Nanobody design against bacterial superoxide dismutase

The target was a bacterial superoxide dismutase, with this sequence: MYRVIEMYGDYEPWWFIEGWEEDVIMSQSFDKYYDALKYYKSCWFELEKKNPLYKSRSDLMTIFWDPADKRWCDECDEYLQQYHSLALLQDEQVIPDEKLRPGYEKQTGQEKHRSCRMKWR

The starting nanobody, numbered sequentially like the target, was: QVQLQESGGGLVQAGGSLRLSCKASGIKLKYYLNTWYRQAPGKERELVALINIADDTKTVDSVKGRFTISRDNVQNTVYLEMNNLKPEDTAVYYCNARGFVTGKEYWGQGTQVTVSS

Folding the sequences together gives this model.
């Protein structure tokens, strides 16, 4: 079982923040890897059109962002960078090493790390 | 069956060093958020350091520059290298692995670190 998710929020998907489900804005399940990959690539290109920067990983996770897309965080006393993210998951986990795609490892920018208190639940 | 086993704790003088290990079986740690926590007597358990699947790390301010988290994917082990230890670092140290989507957590049994002045 494969799933492609799109997220929008304060964090990149690879931090596994508790409550991450609140950031999910689209989710689609597939029986076949190739169908999930086609869908991932389709979403990827649409997000690339809308966002000037991205960081794409060989494990089929990507963040996209616009430096102007920030929200004020009262708790942090700072603006937090917002990210659109994609992930392709196998059996609710990161894809295994056998499915890594090195040609997808690329980026046009560097993500910013926030200084605010980590929220772990 | 998943197990996390911490080791490397003990008694050490202030200013000394220890390296904690957390060896896993039943899961591959590289696919999880790996976290070291500690709990001193009478206190709540607190986060110390973490390493994500992208090999990004974070440490809390109280141990920044002194503690380093790392992972060896061949040994399936996460480490906490602790330098310049202080009496306030005395605690039981726990390793944790957290899954991405399911949020499933696995905990070790803990290893005692005692720092004498």
């Amino acid at each position: 079982m494969y799933r492609v998710i799109e997220m929008y929020g304060d964090y990149e998907p690879w931090w596994f923040i508790e409550g991450w489900e609140e950031d999910v804005i689209m989710s689609q399940s597939f029986d076949k890897y190739y169908d999930a990959l086609k869908y991932y690539k389709s979403c990827w290109f649409e997000l690339e059109k809308k966002n000037p920067l991205y960081k794409s990983r060989s494990d089929l996770m990507t963040i996209f962002w616009d430096p102007a897309d920030k929200r004020w965080c009262d708790e942090c006393d700072e603006y937090l960078q917002q990210y659109h993210s994609l992930a392709l998951l196998q059996d609710e986990q990161v894809i295994p090493d056998e499915k890594l795609r090195p040609g997808y490892e690329k980026q046009t920018g560097q993500e910013k790390h926030r200084s605010c208190r980590m929220k772990w639940r | 069956q998943v197990q996390l086993q911490e080791s490397g704790g003990g008694l050490v003088q202030a200013g000394g060093s220890l390296r904690l290990s957390c060896k896993a079986s039943g899961i591959k740690l590289k696919y999880y958020l790996n976290t070291w926590y500690r709990q001193a007597p009478g206190k709540e358990r607190e986060l110390v350091a973490l390493i994500n699947i992208a090999d990004d790390t974070k440490t809390v301010d109280s141990v920044k520059g002194r503690f380093t988290i790392s992972r060896d994917n061949v040994q399936n082990t996460v480490y906490l290298e602790m330098n310049n230890l202080k009496p306030e670092d005395t605690a039981v140290y726990y390793c944790n692995a957290r899954g991405f989507v399911t949020g499933k957590e696995y905990w070790g049994q803990g290893t005692q670190v005692t720092v004498s002045s």

All structures and outcomes here were computed rather than measured, so statements about binding are predictions from a modelled interface.

Step 1 made Tyr31Lys/Ile53Val in the starting design, the first template. In CDR1, Tyr31 had hydrogen-bonded to target Asp97, including its backbone; in CDR2, Ile53 had packed against target Trp14, Phe16, Met61 and Val94. The variant ranked far worse and could not be placed reliably on the target. Losing the aromatic ring or shortening a well-surrounded hydrophobic side chain could each have been responsible.

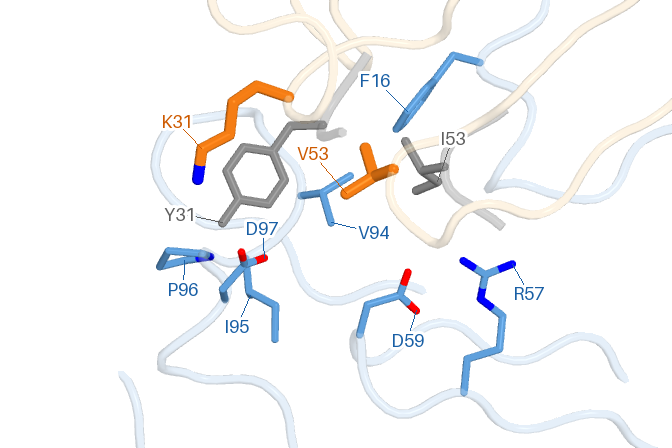
Tyr31Lys/Ile53Val near target Phe16, Val94 and Asp97, with old side chains gray, new ones orange and target residues blue. Each close-up shows one of several predicted models, with close polar atoms joined by dashes; the text follows the consensus of the predictions, so the two can differ.

Step 2 tried Lys30His/Lys58Leu. Lys30 in CDR1 had formed a salt bridge with target Asp97, and Lys58 in CDR2 had lain against target Trp15. The modelled interface improved, and this design became the template. His30 hydrogen-bonded to Asp97, while Leu58 kept the Trp15 contact and added target Ser115. Leucine may suit the tryptophan surface better than a charged residue, though this step could not apportion the gain.

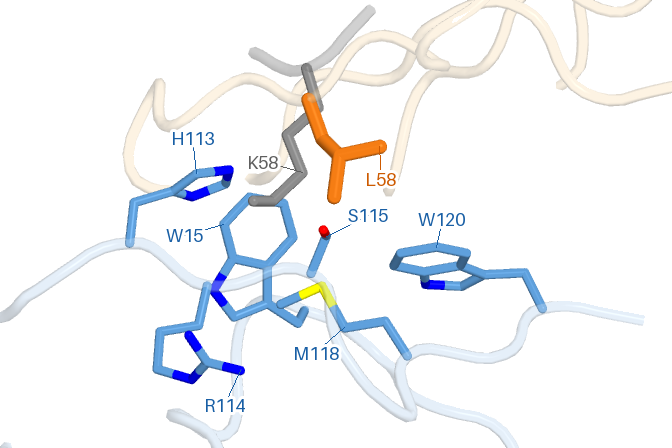
Lys58Leu beside target Trp15, Ser115 and Trp120.

Step 3, Asn52Trp, enlarged a CDR2 residue that had rested against target Trp14 and Trp15. The change was predicted to be strongly deleterious. No dependable binding pose emerged, probably because a bulky indole could not fit beside the two target rings.

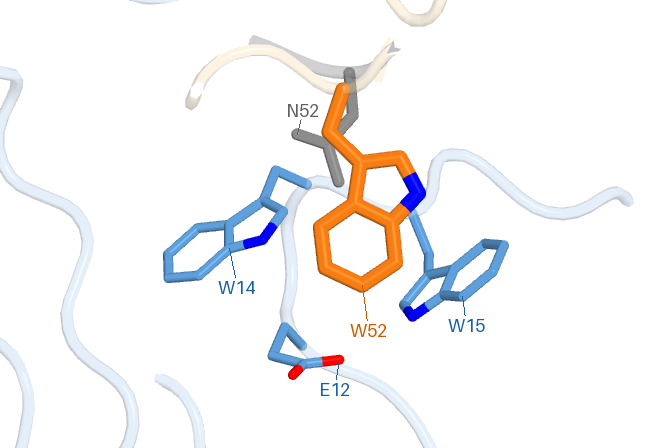
Asn52Trp with target Glu12, Trp14 and Trp15.

Step 4 combined Leu33Phe/Asp56Phe. Leu33 in CDR1 had touched target Phe16 and Trp120. Asp56 in CDR2 had hydrogen-bonded to target Trp14 and packed on Trp15, close to the like charge of target Glu111. The pair was computed to be highly unfavorable, leaving the pose uncertain. Crowding by either ring, or loss of the hydrogen bond, might explain it.

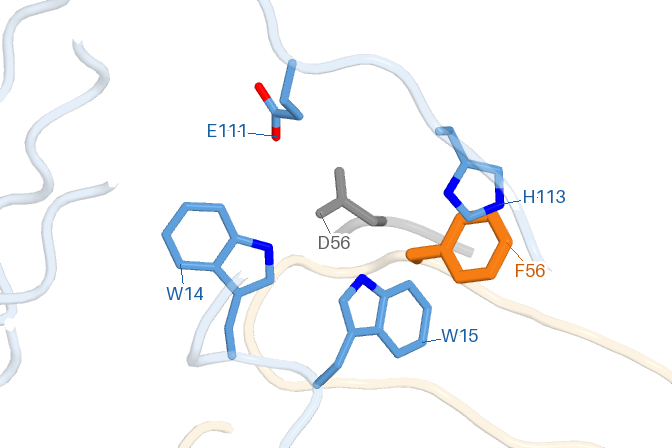
Asp56Phe near target Trp14, Trp15 and Glu111.

In step 5, Leu50Ile/Ile53Phe altered two hydrophobic CDR2 residues. Leu50 had contacted target Trp15 and Trp120, and Ile53 the patch around target Trp14, Phe16 and Met61. The design ranked much worse, with no trustworthy model of the complex. Both replacements were hydrophobic too, suggesting that shape mattered at one or both sites.

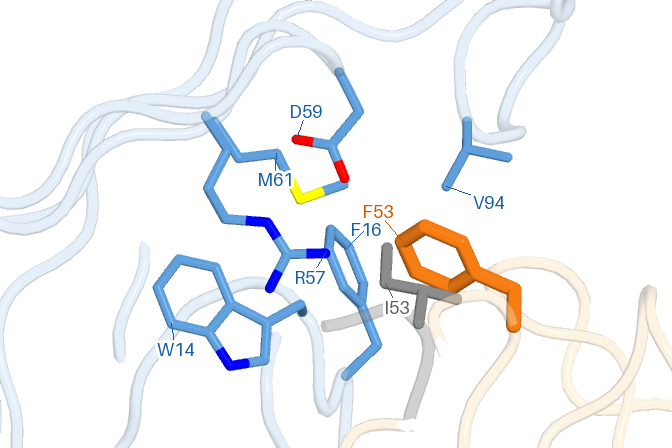
Ile53Phe among target Trp14, Phe16, Met61 and Val94.

Step 6, Asn52Leu, replaced the amide next to target Trp14 and Trp15 with a hydrocarbon of similar size. The modelled interface deteriorated sharply, and the pose was again unresolved. Bulk alone therefore seemed not to explain this position's sensitivity. Asparagine's particular shape and polarity may have supported the CDR2 loop.

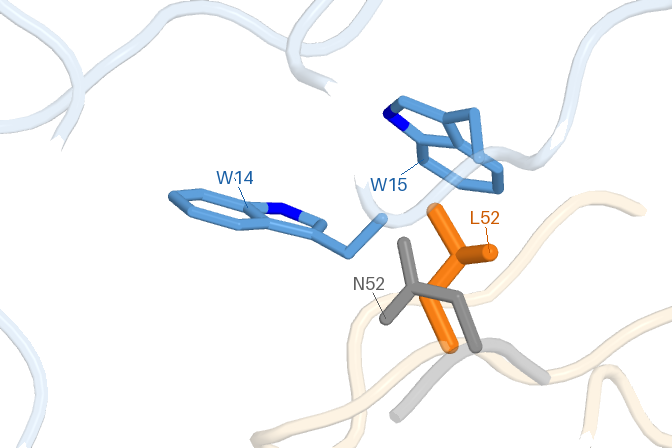
Asn52Leu beside target Trp14 and Trp15, with the variant laid onto the earlier design's pose.

Step 7 tested Leu58Phe, where leucine had packed against target Trp15 and Ser115. It was predicted to be neutral, and the template kept leucine. Phe58 retained only the Trp15 contact, while binder Glu105 gained a salt bridge with target Arg121. The site apparently had room for a ring but drew no net benefit from it.

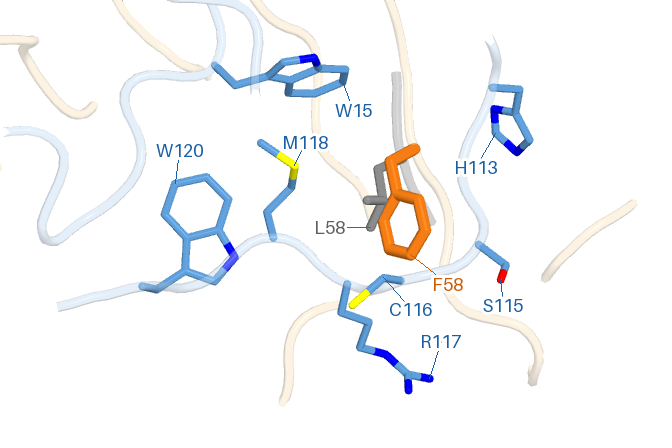
Leu58Phe with target Trp15, Ser115, Arg117 and Trp120.

Step 8 introduced Gly103Lys in CDR3, where glycine had made no consistent contact with the target. This variant ranked better and became the template. Lys103 formed a salt bridge with target Glu21. The gain probably came from reaching an acidic residue without giving up an existing contact.

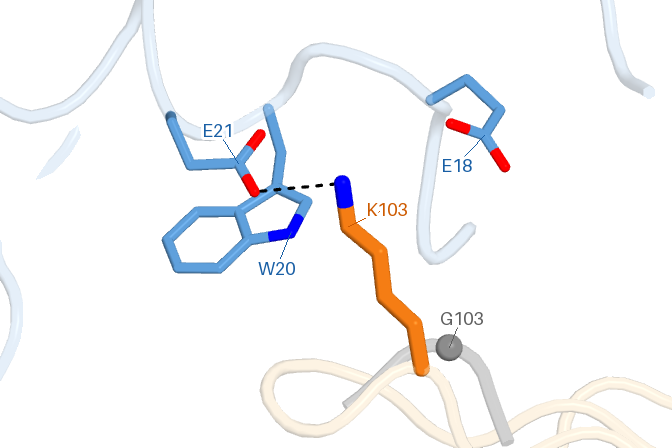
Gly103Lys near target Glu18, Trp20 and Glu21.

Step 9 made His30Asn/Tyr31Gln. His30 had hydrogen-bonded to target Asp97, while Tyr31 had packed on target Val94, Pro96 and Asp97 and bonded to the Asp97 backbone. The combination was computed to be unfavorable. Asn30 only grazed Asp97, and Gln31 merely brushed Phe16 and residues 93 to 97 of the target. The amides seemingly could not replace the rings' packing and hydrogen bonds.

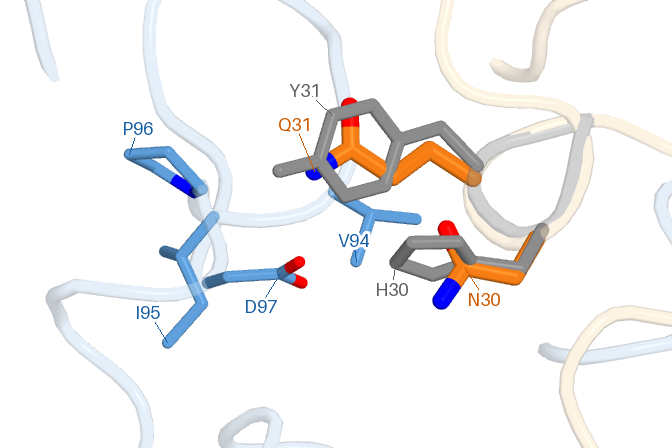
His30Asn/Tyr31Gln beside target Val94, Ile95, Pro96 and Asp97.

Step 10 paired Asp56Gln/Gly99Ala. Asp56 had contacted target Trp14 and Trp15 while sitting near acidic Glu111; Gly99 in CDR3 had hardly reached target Phe16. The modelled interface improved, and both changes entered the template. Gln56 preserved the Trp14 hydrogen bond and Trp15 packing and also bonded to Glu111. Ala99 remained marginal, and binder Lys103 gained a hydrogen bond to the backbone of target Glu18. Turning charge repulsion into a hydrogen bond was a plausible cause, but neither change was tested alone.

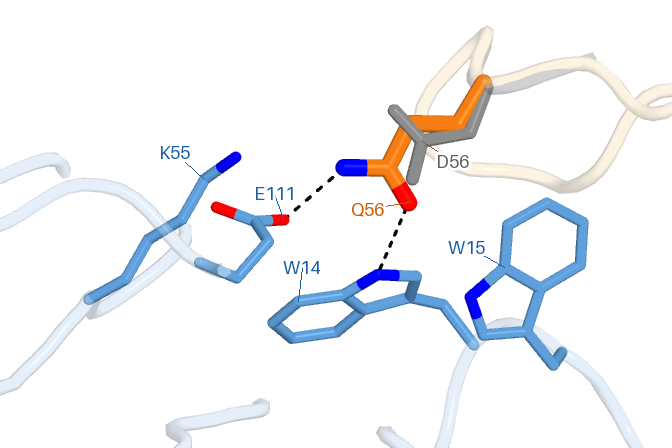
Asp56Gln with target Trp14, Trp15 and Glu111.

Step 11, Leu33Thr, put a smaller, polar residue where leucine had packed against target Phe16. The result ranked far worse. Thr33 still touched Phe16, but three other contacts disappeared: binder Leu58 with target Arg117, binder Arg98 with the Phe16 backbone, and binder Phe100 with target Ile5. Leucine's exact fit may have helped seat the neighbouring loops.

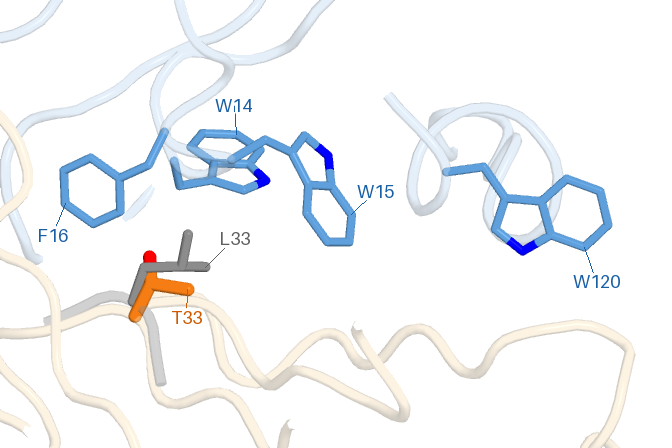
Leu33Thr near target Trp14, Trp15, Phe16 and Trp120.

Step 12 tried Tyr31Trp/Gln56Lys. Tyr31 had lain along target Val94, Pro96 and Asp97, and Gln56 had hydrogen-bonded to target Trp14 and Glu111. The pair was predicted to be severely deleterious and gave no reliable pose. Tryptophan lacks tyrosine's hydroxyl, and lysine might not reproduce glutamine's bonds despite complementing Glu111 in charge; the two effects could not be separated.

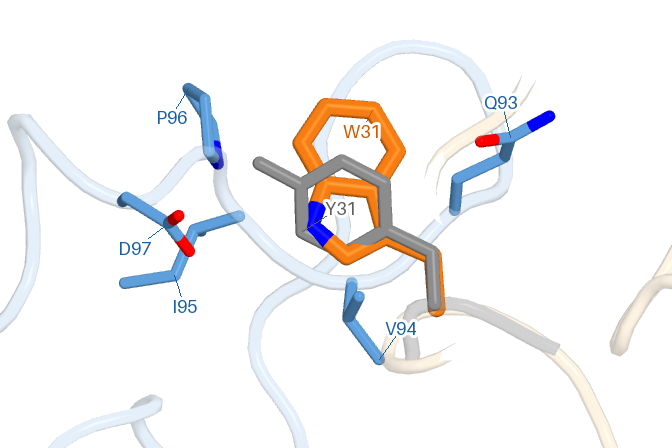
Tyr31Trp beside target Gln93, Val94, Pro96 and Asp97.

Step 13, His30Lys, restored the starting residue in place of the histidine bonded to target Asp97. The modelled interface deteriorated. The salt bridge returned, and binder Leu47 and Ile53 picked up target Trp120 and Val94 respectively, but binder Tyr31 lost its packing on Pro96 and Asp97. This single change supported histidine's value, perhaps because it let the adjacent tyrosine sit closer to the target.

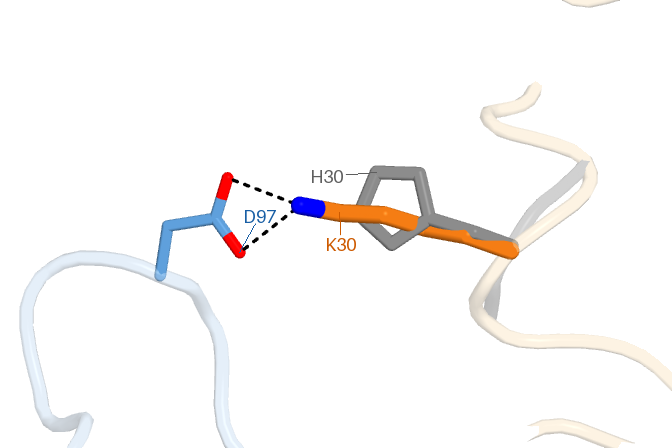
His30Lys next to target Asp97.

Step 14 combined Leu33Phe/Thr102Met. Leu33 had packed on target Phe16, while Thr102 in CDR3 had only skimmed target Glu92. The design was computed to be very unfavorable. Phe33 shifted to target Trp15 and Trp120, and Met102 packed on target Glu92 and Gln93. Binder Gln56 and Val101 gained contacts with Trp15 and Phe16 respectively, but binder Leu58 lost target Trp15 and Arg117, and binder Arg98 lost its bond to the Phe16 backbone. The resemblance to Leu33Thr pointed toward position 33, without clearing Met102.

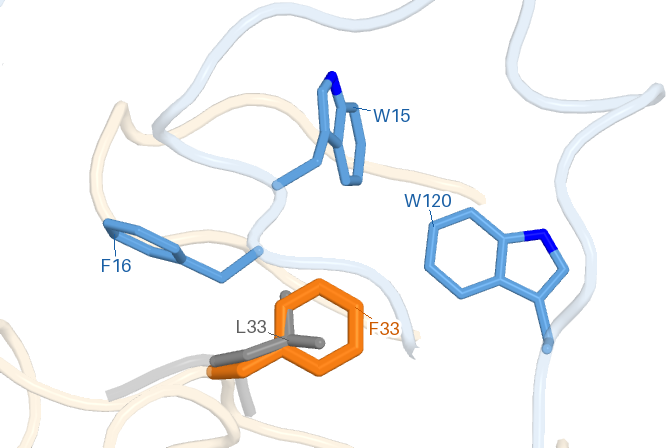
Leu33Phe among target Trp15, Phe16 and Trp120.

Step 15 made Thr57Val in CDR2, at a residue in only glancing contact with target Trp15. The variant ranked about level with the template and was not kept. Val57 was equally peripheral, and binder Leu58 lost its packing on Trp15. The threonine hydroxyl evidently mattered little.

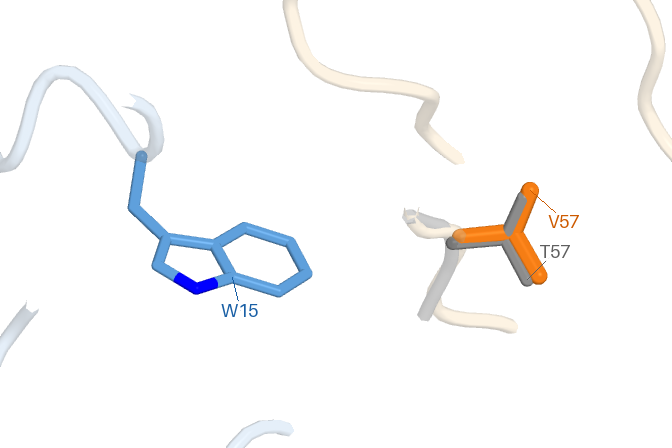
Thr57Val beside target Trp15.

Step 16 tested Leu50Ile/Asn52Gln. Leu50 had packed against target Trp15 and Trp120, and Asn52 against target Trp14 and Trp15. The modelled interface deteriorated badly, and no credible pose was found. Even lengthening the amide may have disturbed position 52, although Leu50Ile, also present in step 5, could have been responsible.

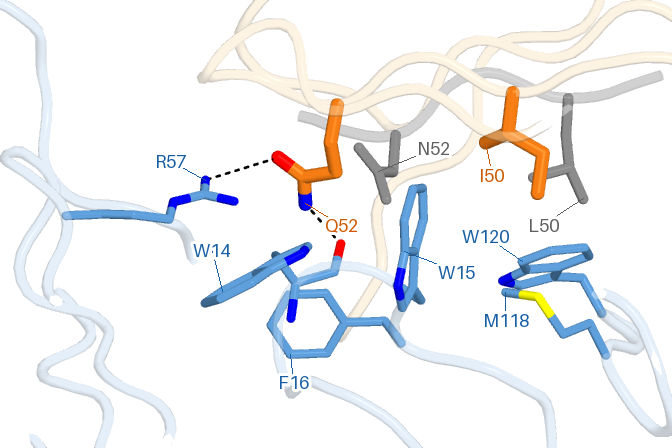
Leu50Ile/Asn52Gln near target Trp14, Trp15, Phe16 and Trp120.

The best design was the template from step 10, carrying Lys30His/Asp56Gln/Lys58Leu/Gly99Ala/Gly103Lys. It ranked far better than the start and had a confidently predicted interface.

Its sequence was: QVQLQESGGGLVQAGGSLRLSCKASGIKLHYYLNTWYRQAPGKERELVALINIADQTLTVDSVKGRFTISRDNVQNTVYLEMNNLKPEDTAVYYCNARAFVTKKEYWGQGTQVTVSS

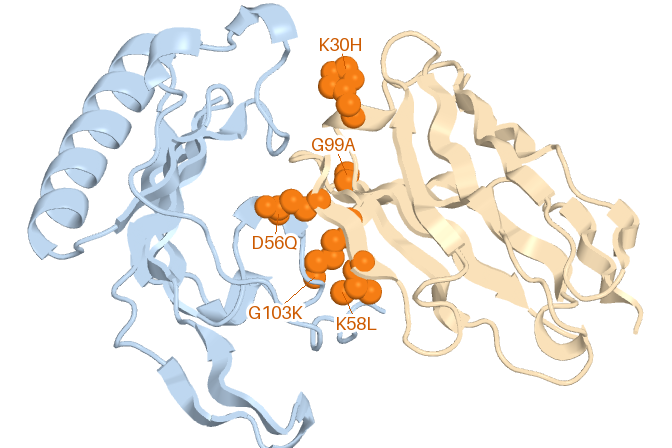
The whole final complex, with the target pale blue, the binder pale orange and side chains that differ from the start as orange spheres.

The predictions favored a closely fitted core against target Trp14, Trp15, Phe16 and Trp120, supplied by binder Leu33, Leu50, Asn52 and Ile53. The evidence was most direct for leucine at 33 and asparagine at 52, since positions 50 and 53 changed only in pairs. Binder position 58 accepted leucine or phenylalanine. In CDR3, Phe100 packed against target Ile5, Phe16, Trp20, Met61 and Leu89, Val101 against target Trp20 and Glu92, and Arg98 paired with target Glu18, though none of these three was varied.

Around that core, the models favored polar partners for the target's acidic residues: histidine at binder position 30 and tyrosine at 31 for Asp97, lysine at 103 for Glu21 and, less certainly, neutral glutamine at 56 for Glu111. They argued against resizing or reshaping core side chains, replacing Tyr31, or assuming that a salt bridge will outrank a well-placed hydrogen bond.